# Mutating a nanobody against an Amycolatopsis carrier domain

The target is a carrier domain-containing protein from Amycolatopsis: MSIDEFLEIVARECGLYLTQDDLRTDFDQLPRWDSFHLLKLLSAFEAATGRPLSATRFLESRSLADLHAQVGTTE

The starting nanobody, numbered sequentially like the target: QVQLQESGGGLVQTGGSLRLSCKASGRTSSIETVAWSRQAPGKQREFVASIRWRGGDTYYSGSVKGRFTVSRDNAKETVYLQMNDLKPEDSAVYYCAALLRDPSRGRGRGDPYWGRGTQVTVSS

Structure prediction before any mutation:
């Protein structure tokens, strides 16, 4: 999944209009982020990729970059 | 600092209902989100439903939407998962998890606090 597609889904599901510079920001330093957004994104990324994602790994993530790595590259 | 205990699992027939409980204790004021997940043998743990601790907003996976309801009893510090119209594919160990926010530390917690799980078995 491209970074642009990833950020578009984040904007759609969470109402957060972020840039590539925000990807490595820890969630605790990201304005208006809360952990409820993780669960919305988990479901949205499973739908977009057609692949199941680990709830365990997703909930342990600390930044959007960690989430992007989990939604994978083309195999 | 937060402990979670699931209860209410058991054996039920297809089409039946169960209500799971997730009792939170410890420093529960730090809880931001509670999520229900489930894990069937040989599968990874999948998201089921979640609730915002303070605002009560809920979100459901597509596989359970319309059949399951998550709610919170503020006085008992307990989150419930009402499961209706149960199907054999709902059989799993159900876990609750708490995701915390600690303003005094200014850091998000990367590691959720998980309960020990409760088994739900749906027979045909």

All structures and binding effects here come from computation, not measurement.

## Trial 1

Bearing p.Thr33Arg in CDR1, the binder is predicted to bind far less strongly than the starting design, our first reference. Thr33 nestles against target Ser35 and Phe36, hydrogen-bonding to the serine and to the phenylalanine's backbone. The variant has no reliable docking arrangement, perhaps because a long, charged arginine cannot fit such a close polar site.

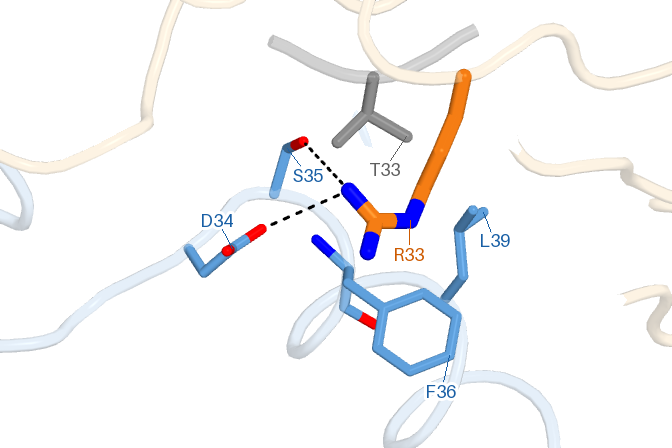
Binder p.Thr33Arg near target Ser35 and Phe36, with the old side chain gray, the new one orange and target residues blue. The close-ups each come from a single predicted structure, whose polar contacts are dashed; the discussion ignores those that don't recur across predictions.

## Trial 2

With p.Thr33Ile and p.Leu99Tyr, the predicted interaction suffers badly, and the complex cannot be modelled dependably. Isoleucine keeps threonine's branching but lacks its hydroxyl. In CDR3, tyrosine puts a large ring where Leu99 rests against target Ser35 and Leu59. Either could be responsible.

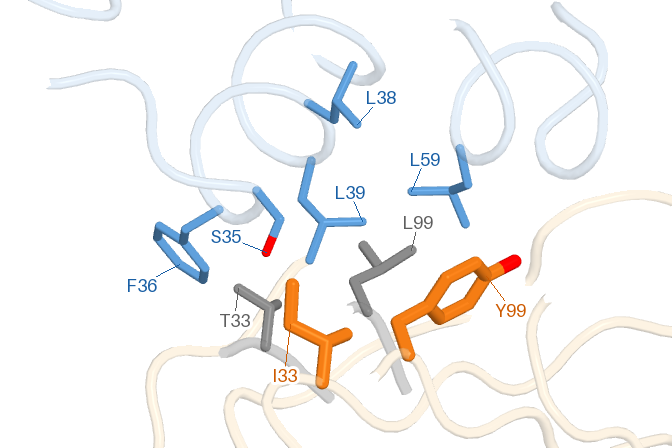
Binder p.Thr33Ile and p.Leu99Tyr beside target Ser35, Phe36 and Leu59.

## Trial 3

The variant with p.Asp57Asn and p.Leu99Met looks like neither a better nor a worse predicted binder, so the reference stays. In CDR2, Asn57 still leans on target Phe36, while flexible, nonpolar Met99 keeps leucine's contacts with target Ser35 and Leu59.

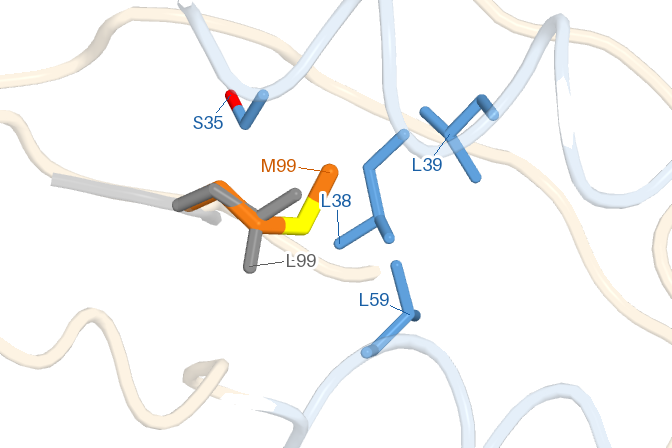
Binder p.Leu99Met among target Ser35, Leu38, Leu39 and Leu59.

## Trial 4

Bearing p.Gly108Thr in CDR3, the binder has about the same predicted strength, and the mutation is left behind. Glycine's backbone hydrogen bond to target Asp28 gives way to threonine touching target Ser35 and bonding to its backbone, apparently an even trade.

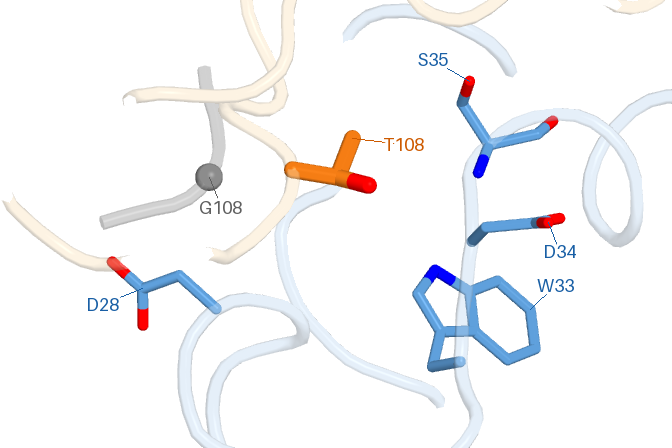
Binder p.Gly108Thr near target Asp28 and Ser35.

## Trial 5

With p.Gly55Asn and p.Tyr59Arg in CDR2, the predicted interaction benefits, making this the new reference. Binder position 55 has no lasting target contact either way. Tyr59 lay across target Phe36, Leu39, Lys40 and Ser43. Arg59 keeps the last two, hydrogen-bonds to Ser43 and forms a salt bridge with target Glu13, although it sits near the like charge of Lys40. Binder Thr33 also reaches target Leu39. The new polar contacts may help, but neither mutation is tested alone.

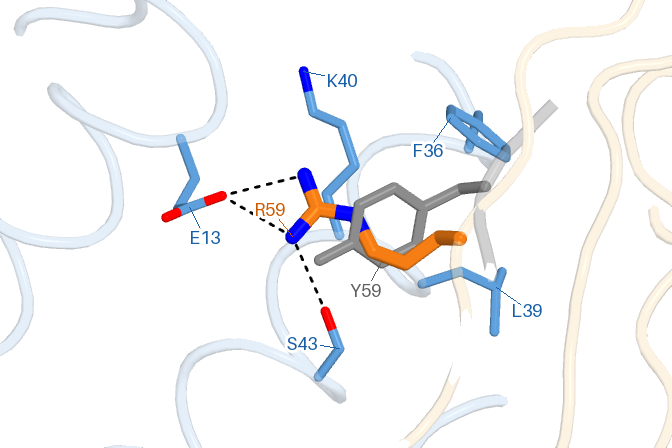
Binder p.Tyr59Arg with target Glu13, Lys40 and Ser43.

## Trial 6

The p.Thr33Phe variant looks like a far worse binder than the reference in the prediction. The ring touches target Ser35, Phe36, Leu39 and Leu59, but threonine's hydrogen bonds vanish. Neighboring binder Glu32 also loses its bonds to target Ser35 and its contact with Asp34. Extra hydrophobic contact seems a poor exchange for this polar network.

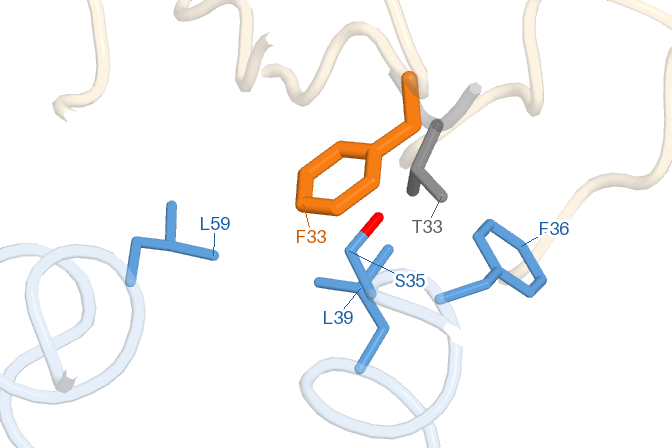
Binder p.Thr33Phe against target Ser35, Phe36, Leu39 and Leu59.

## Trial 7

Bearing p.Arg52Glu, p.Asp57Glu and p.Asp111Pro, the binder is expected to bind much less strongly, and its placement becomes uncertain. In the reference, binder Arg52 and Asp57 both touch target Phe36, while Asp111 has no stable partner. Arg52 also forms a salt bridge with target Asp34, so reversing its charge is the likeliest culprit, though unproven.

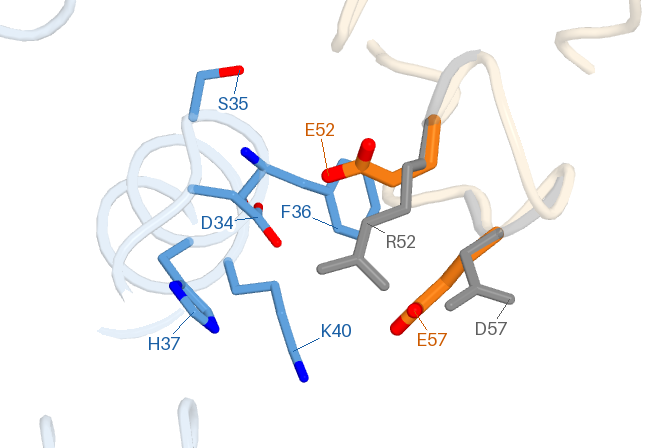
Binder p.Arg52Glu and p.Asp57Glu near target Asp34 and Phe36, overlaid on the earlier design's pose.

## Trial 8

With p.Ser50Arg and p.Arg107Ile, the predicted interaction suffers greatly, and no trustworthy complex emerges. Small Ser50 in CDR2 sits against target Leu39, where arginine might bury both bulk and charge. In CDR3, isoleucine removes a positive side chain that touched the acidic target Asp28.

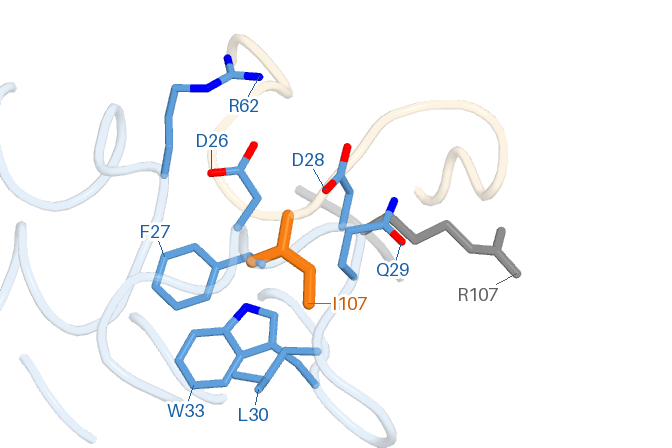
Binder p.Arg107Ile near target Asp28, overlaid on the earlier design's pose.

## Trial 9

The variant combining p.Glu32Pro, p.Thr58Tyr and p.Leu99Phe looks like a much worse predicted binder, with no convincing fit to the target. Proline cannot reproduce Glu32's side-chain hydrogen bonding around target Ser35. The other mutations add rings where binder Thr58 grazed target Phe36 and Leu99 met target Ser35. The blame cannot be divided.

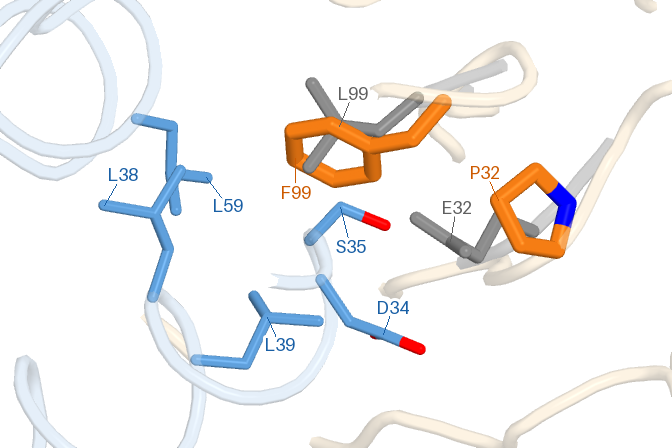
Binder p.Leu99Phe and p.Glu32Pro around target Asp34, Ser35 and Leu59.

## Trial 10

Bearing p.Arg59Val, the binder is predicted to bind more strongly and becomes the reference. Arginine's salt bridge to target Glu13 and hydrogen bond to Ser43 disappear, but so does its charge beside Lys40. Valine settles against target Phe36 and Lys40, and the backbone of binder Tyr60 now bonds to target Ser43. A compact, nonpolar side chain probably lets this strand sit more comfortably, and the salt bridge proves dispensable in the model.

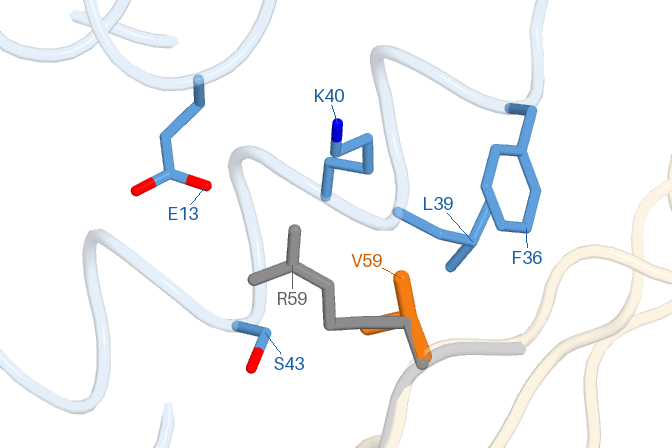
Binder p.Arg59Val with target Glu13, Phe36, Lys40 and Ser43.

## Trial 11

With p.Thr33Phe and p.Gly106Ser, the predicted interaction suffers. Phe33 again reaches target Leu59 while both it and binder Glu32 go without their hydrogen bonds to target Ser35. In CDR3, Ser106 only brushes target Asp28 and Gln29, much as glycine brushed Asp28. Given trial 6, the ring is the likelier cause.

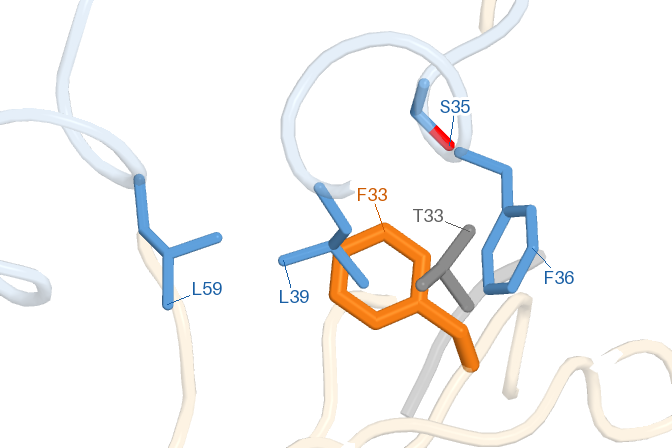
Binder p.Thr33Phe beside target Ser35, Phe36, Leu39 and Leu59.

## Trial 12

The variant with p.Thr33Phe and p.Leu99Phe looks like a far worse predicted binder. Threonine's hydrogen bonds go, binder Glu32 loses its hold on target Asp34 and the Ser35 backbone, and binder position 99 swaps target Ser35 for Leu59. Binder Arg105 gains a salt bridge to target Asp28, but it lies near the like-charged Arg62 and evidently cannot compensate.

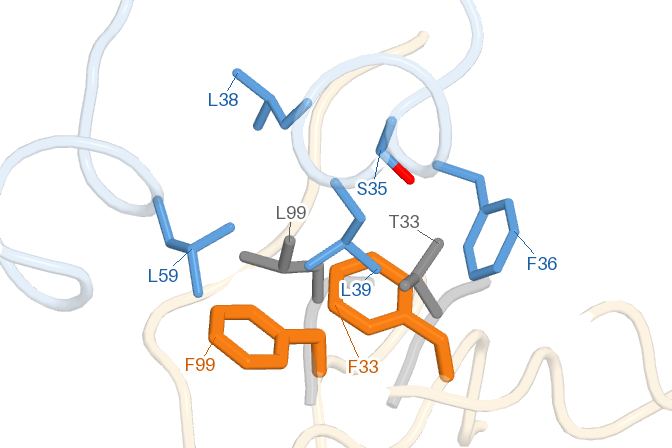
Binder p.Thr33Phe and p.Leu99Phe among target Ser35, Phe36, Leu39 and Leu59.

## Trial 13

Bearing p.Leu99Phe alone, the binder is predicted to bind less strongly. Phenylalanine keeps leucine's contact with target Ser35 and adds Leu38 and Leu59, so the contacts do not explain the decline. A rigid ring may fit less easily here than leucine or methionine.

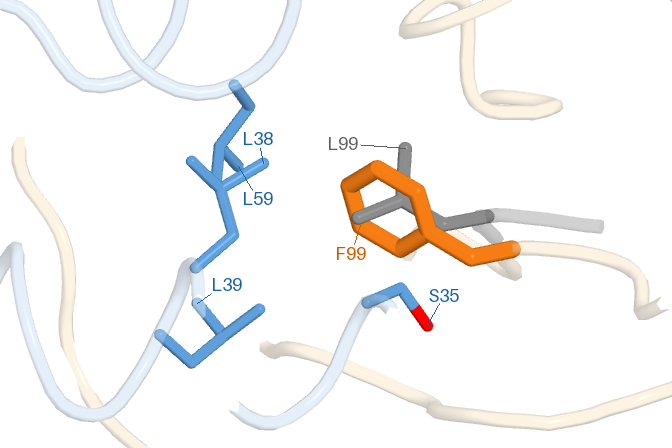
Binder p.Leu99Phe against target Ser35, Leu38 and Leu59.

## Trial 14

With p.Arg52Val and p.Gly110Phe, the predicted interaction suffers severely. Val52 still touches target Phe36 but cannot form the salt bridge to Asp34. In CDR3, Gly110 skimmed target Leu59 through Arg62, whereas Phe110 presses against Ser35. Binder Thr33 loses its close contact with that serine and its bond to the Phe36 backbone, suggesting that one or both mutations unseat CDR1.

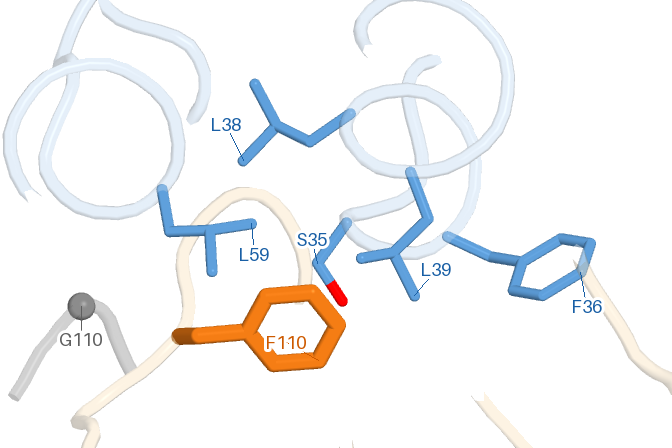
Binder p.Gly110Phe near target Ser35 and Leu59, with the old binder overlaid on the new pose.

## Trial 15

The variant with p.Ser50Gly, p.Ser104Tyr and p.Gly106Ser looks like a better predicted binder and takes over as the reference. Where Ser50 rested on target Leu39, glycine only grazes Leu39 and Phe36. In CDR3, position 104 still has no persistent contact, and 106 remains at the fringe of target Asp28. The contacts offer no clear explanation, though removing a hydroxyl beside a hydrophobic patch could help.

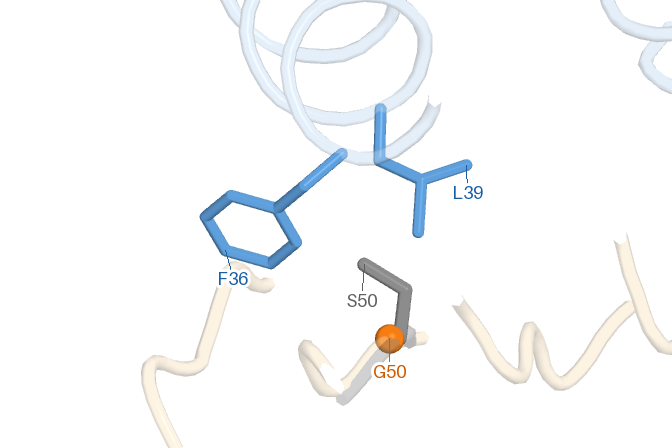
Binder p.Ser50Gly next to target Phe36 and Leu39.

## Trial 16

Bearing p.Gly50Lys and p.Gly110Trp, the binder is expected to bind far less strongly, and it finds no credible position on the target. Lysine brings length and charge to the spot by target Phe36 and Leu39. Tryptophan replaces a glycine with no regular target contact and could crowd the interface or distort CDR3.

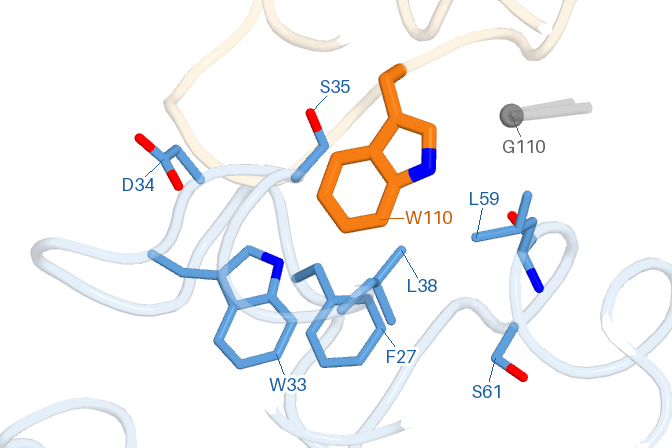
Binder p.Gly110Trp near target Trp33, Ser35 and Leu38, overlaid on the earlier design's pose.

## Trial 17

With p.Thr33Arg and p.Arg52Gly, the predicted interaction suffers heavily. Gly52 lets go of target Asp34 and Phe36, and Arg33 takes over the salt bridge to Asp34. However, threonine's hydrogen bonds are gone, as is binder Glu32's bond to the target Ser35 backbone. Relocating the charge apparently cannot replace the original arrangement.

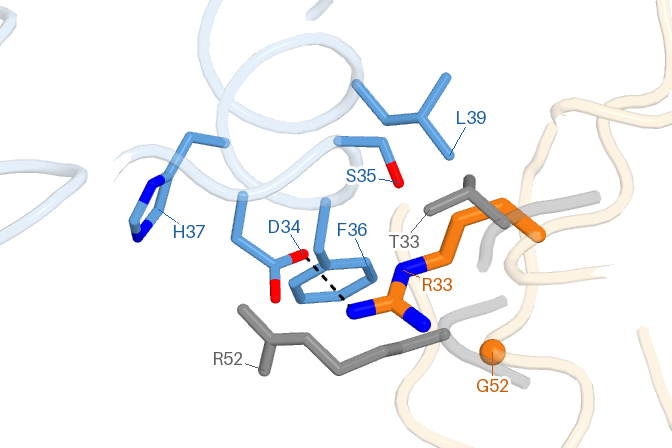
Binder p.Thr33Arg and p.Arg52Gly around target Asp34, Ser35 and Phe36.

## Trial 18

The variant with p.Thr33Glu, p.Leu99Ile and p.Asp111Leu looks like a much worse predicted binder. Glu33 preserves threonine's hydrogen bonds but sets a negative charge near target Asp34, and binder Glu32 loses its bonds to target Ser35. Ile99 leaves Ser35 and merely brushes target Leu39 and Leu59. Leu111 drops both the contact and the charge repulsion with target Glu60. Keeping the bonds at position 33 is not enough in this combination.

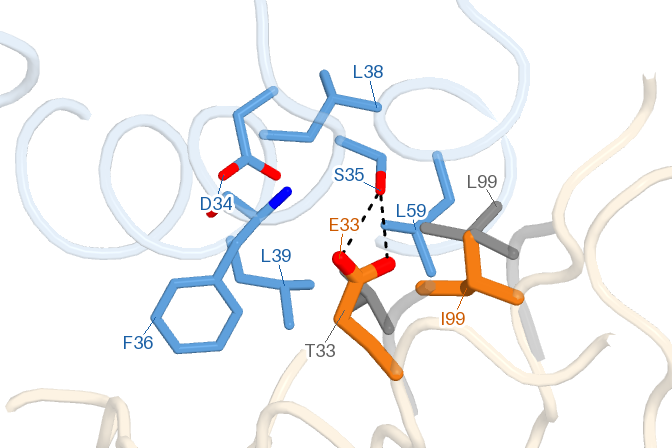
Binder p.Thr33Glu and p.Leu99Ile near target Asp34, Ser35, Leu39 and Leu59.

## Trial 19

Bearing p.Asp57Glu and p.Arg105Tyr, the binder has essentially unchanged predicted strength, so the reference stands. Glu57 keeps touching target Phe36 and adds a salt bridge to Lys40, while Tyr105 gives up arginine's contact with target Asp28. The effects may cancel, or both may be small.

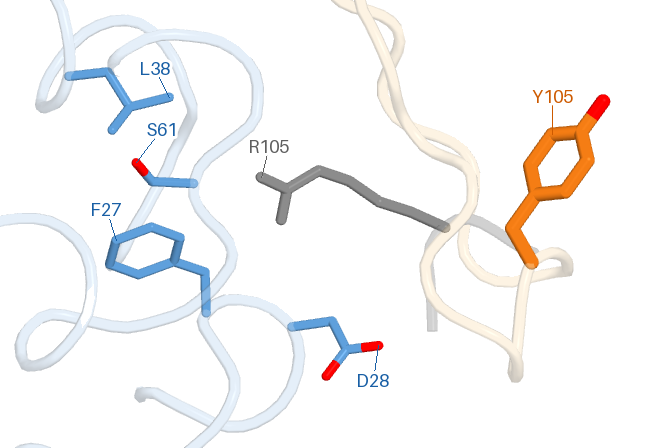
Binder p.Arg105Tyr near target Phe27 and Asp28.

## What this target wants

The best design is the one from trial 15, predicted to bind far better than the start. It carries p.Ser50Gly, p.Gly55Asn, p.Tyr59Val, p.Ser104Tyr and p.Gly106Ser.

Final sequence: QVQLQESGGGLVQTGGSLRLSCKASGRTSSIETVAWSRQAPGKQREFVAGIRWRNGDTVYSGSVKGRFTVSRDNAKETVYLQMNDLKPEDSAVYYCAALLRDPYRSRGRGDPYWGRGTQVTVSS

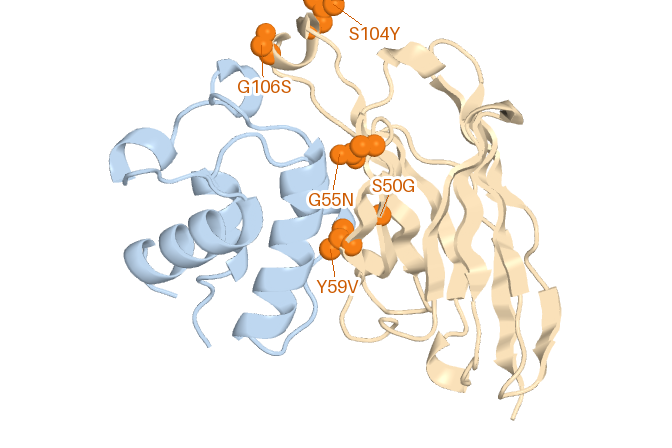
The final complex, with the target pale blue, the binder pale orange and side chains that differ from the start shown as orange spheres.

The predictions favor a precise polar grip on target Asp34, Ser35 and Phe36. Binder Glu32 and Thr33 supply the hydrogen bonds, and Arg52 supplies the salt bridge. Every variant replacing one of them fares worse, although only position 33 is tested alone.

Beside target Phe36 and Leu39, the predictions favor compact, uncharged side chains: valine at binder position 59, and glycine or serine at 50. Binder position 99 suits leucine and appears to tolerate methionine, while 57 accepts aspartate, asparagine or glutamate in the combinations tried.

The remaining support is never mutated. Binder Ala35 and Phe47 meet target Leu39, Pro112 and Trp114 cover target Leu59, and Gln44 and Arg45 bond to the target backbone at Pro52 and Ala55.

The predictions argue against bulk or charge at binder position 33 and rings at 99. With less certainty, they also disfavor long, positive side chains at 50 and aromatics at 110. Added contacts are not expected to pay when they cost the hydrogen bonds around target Ser35.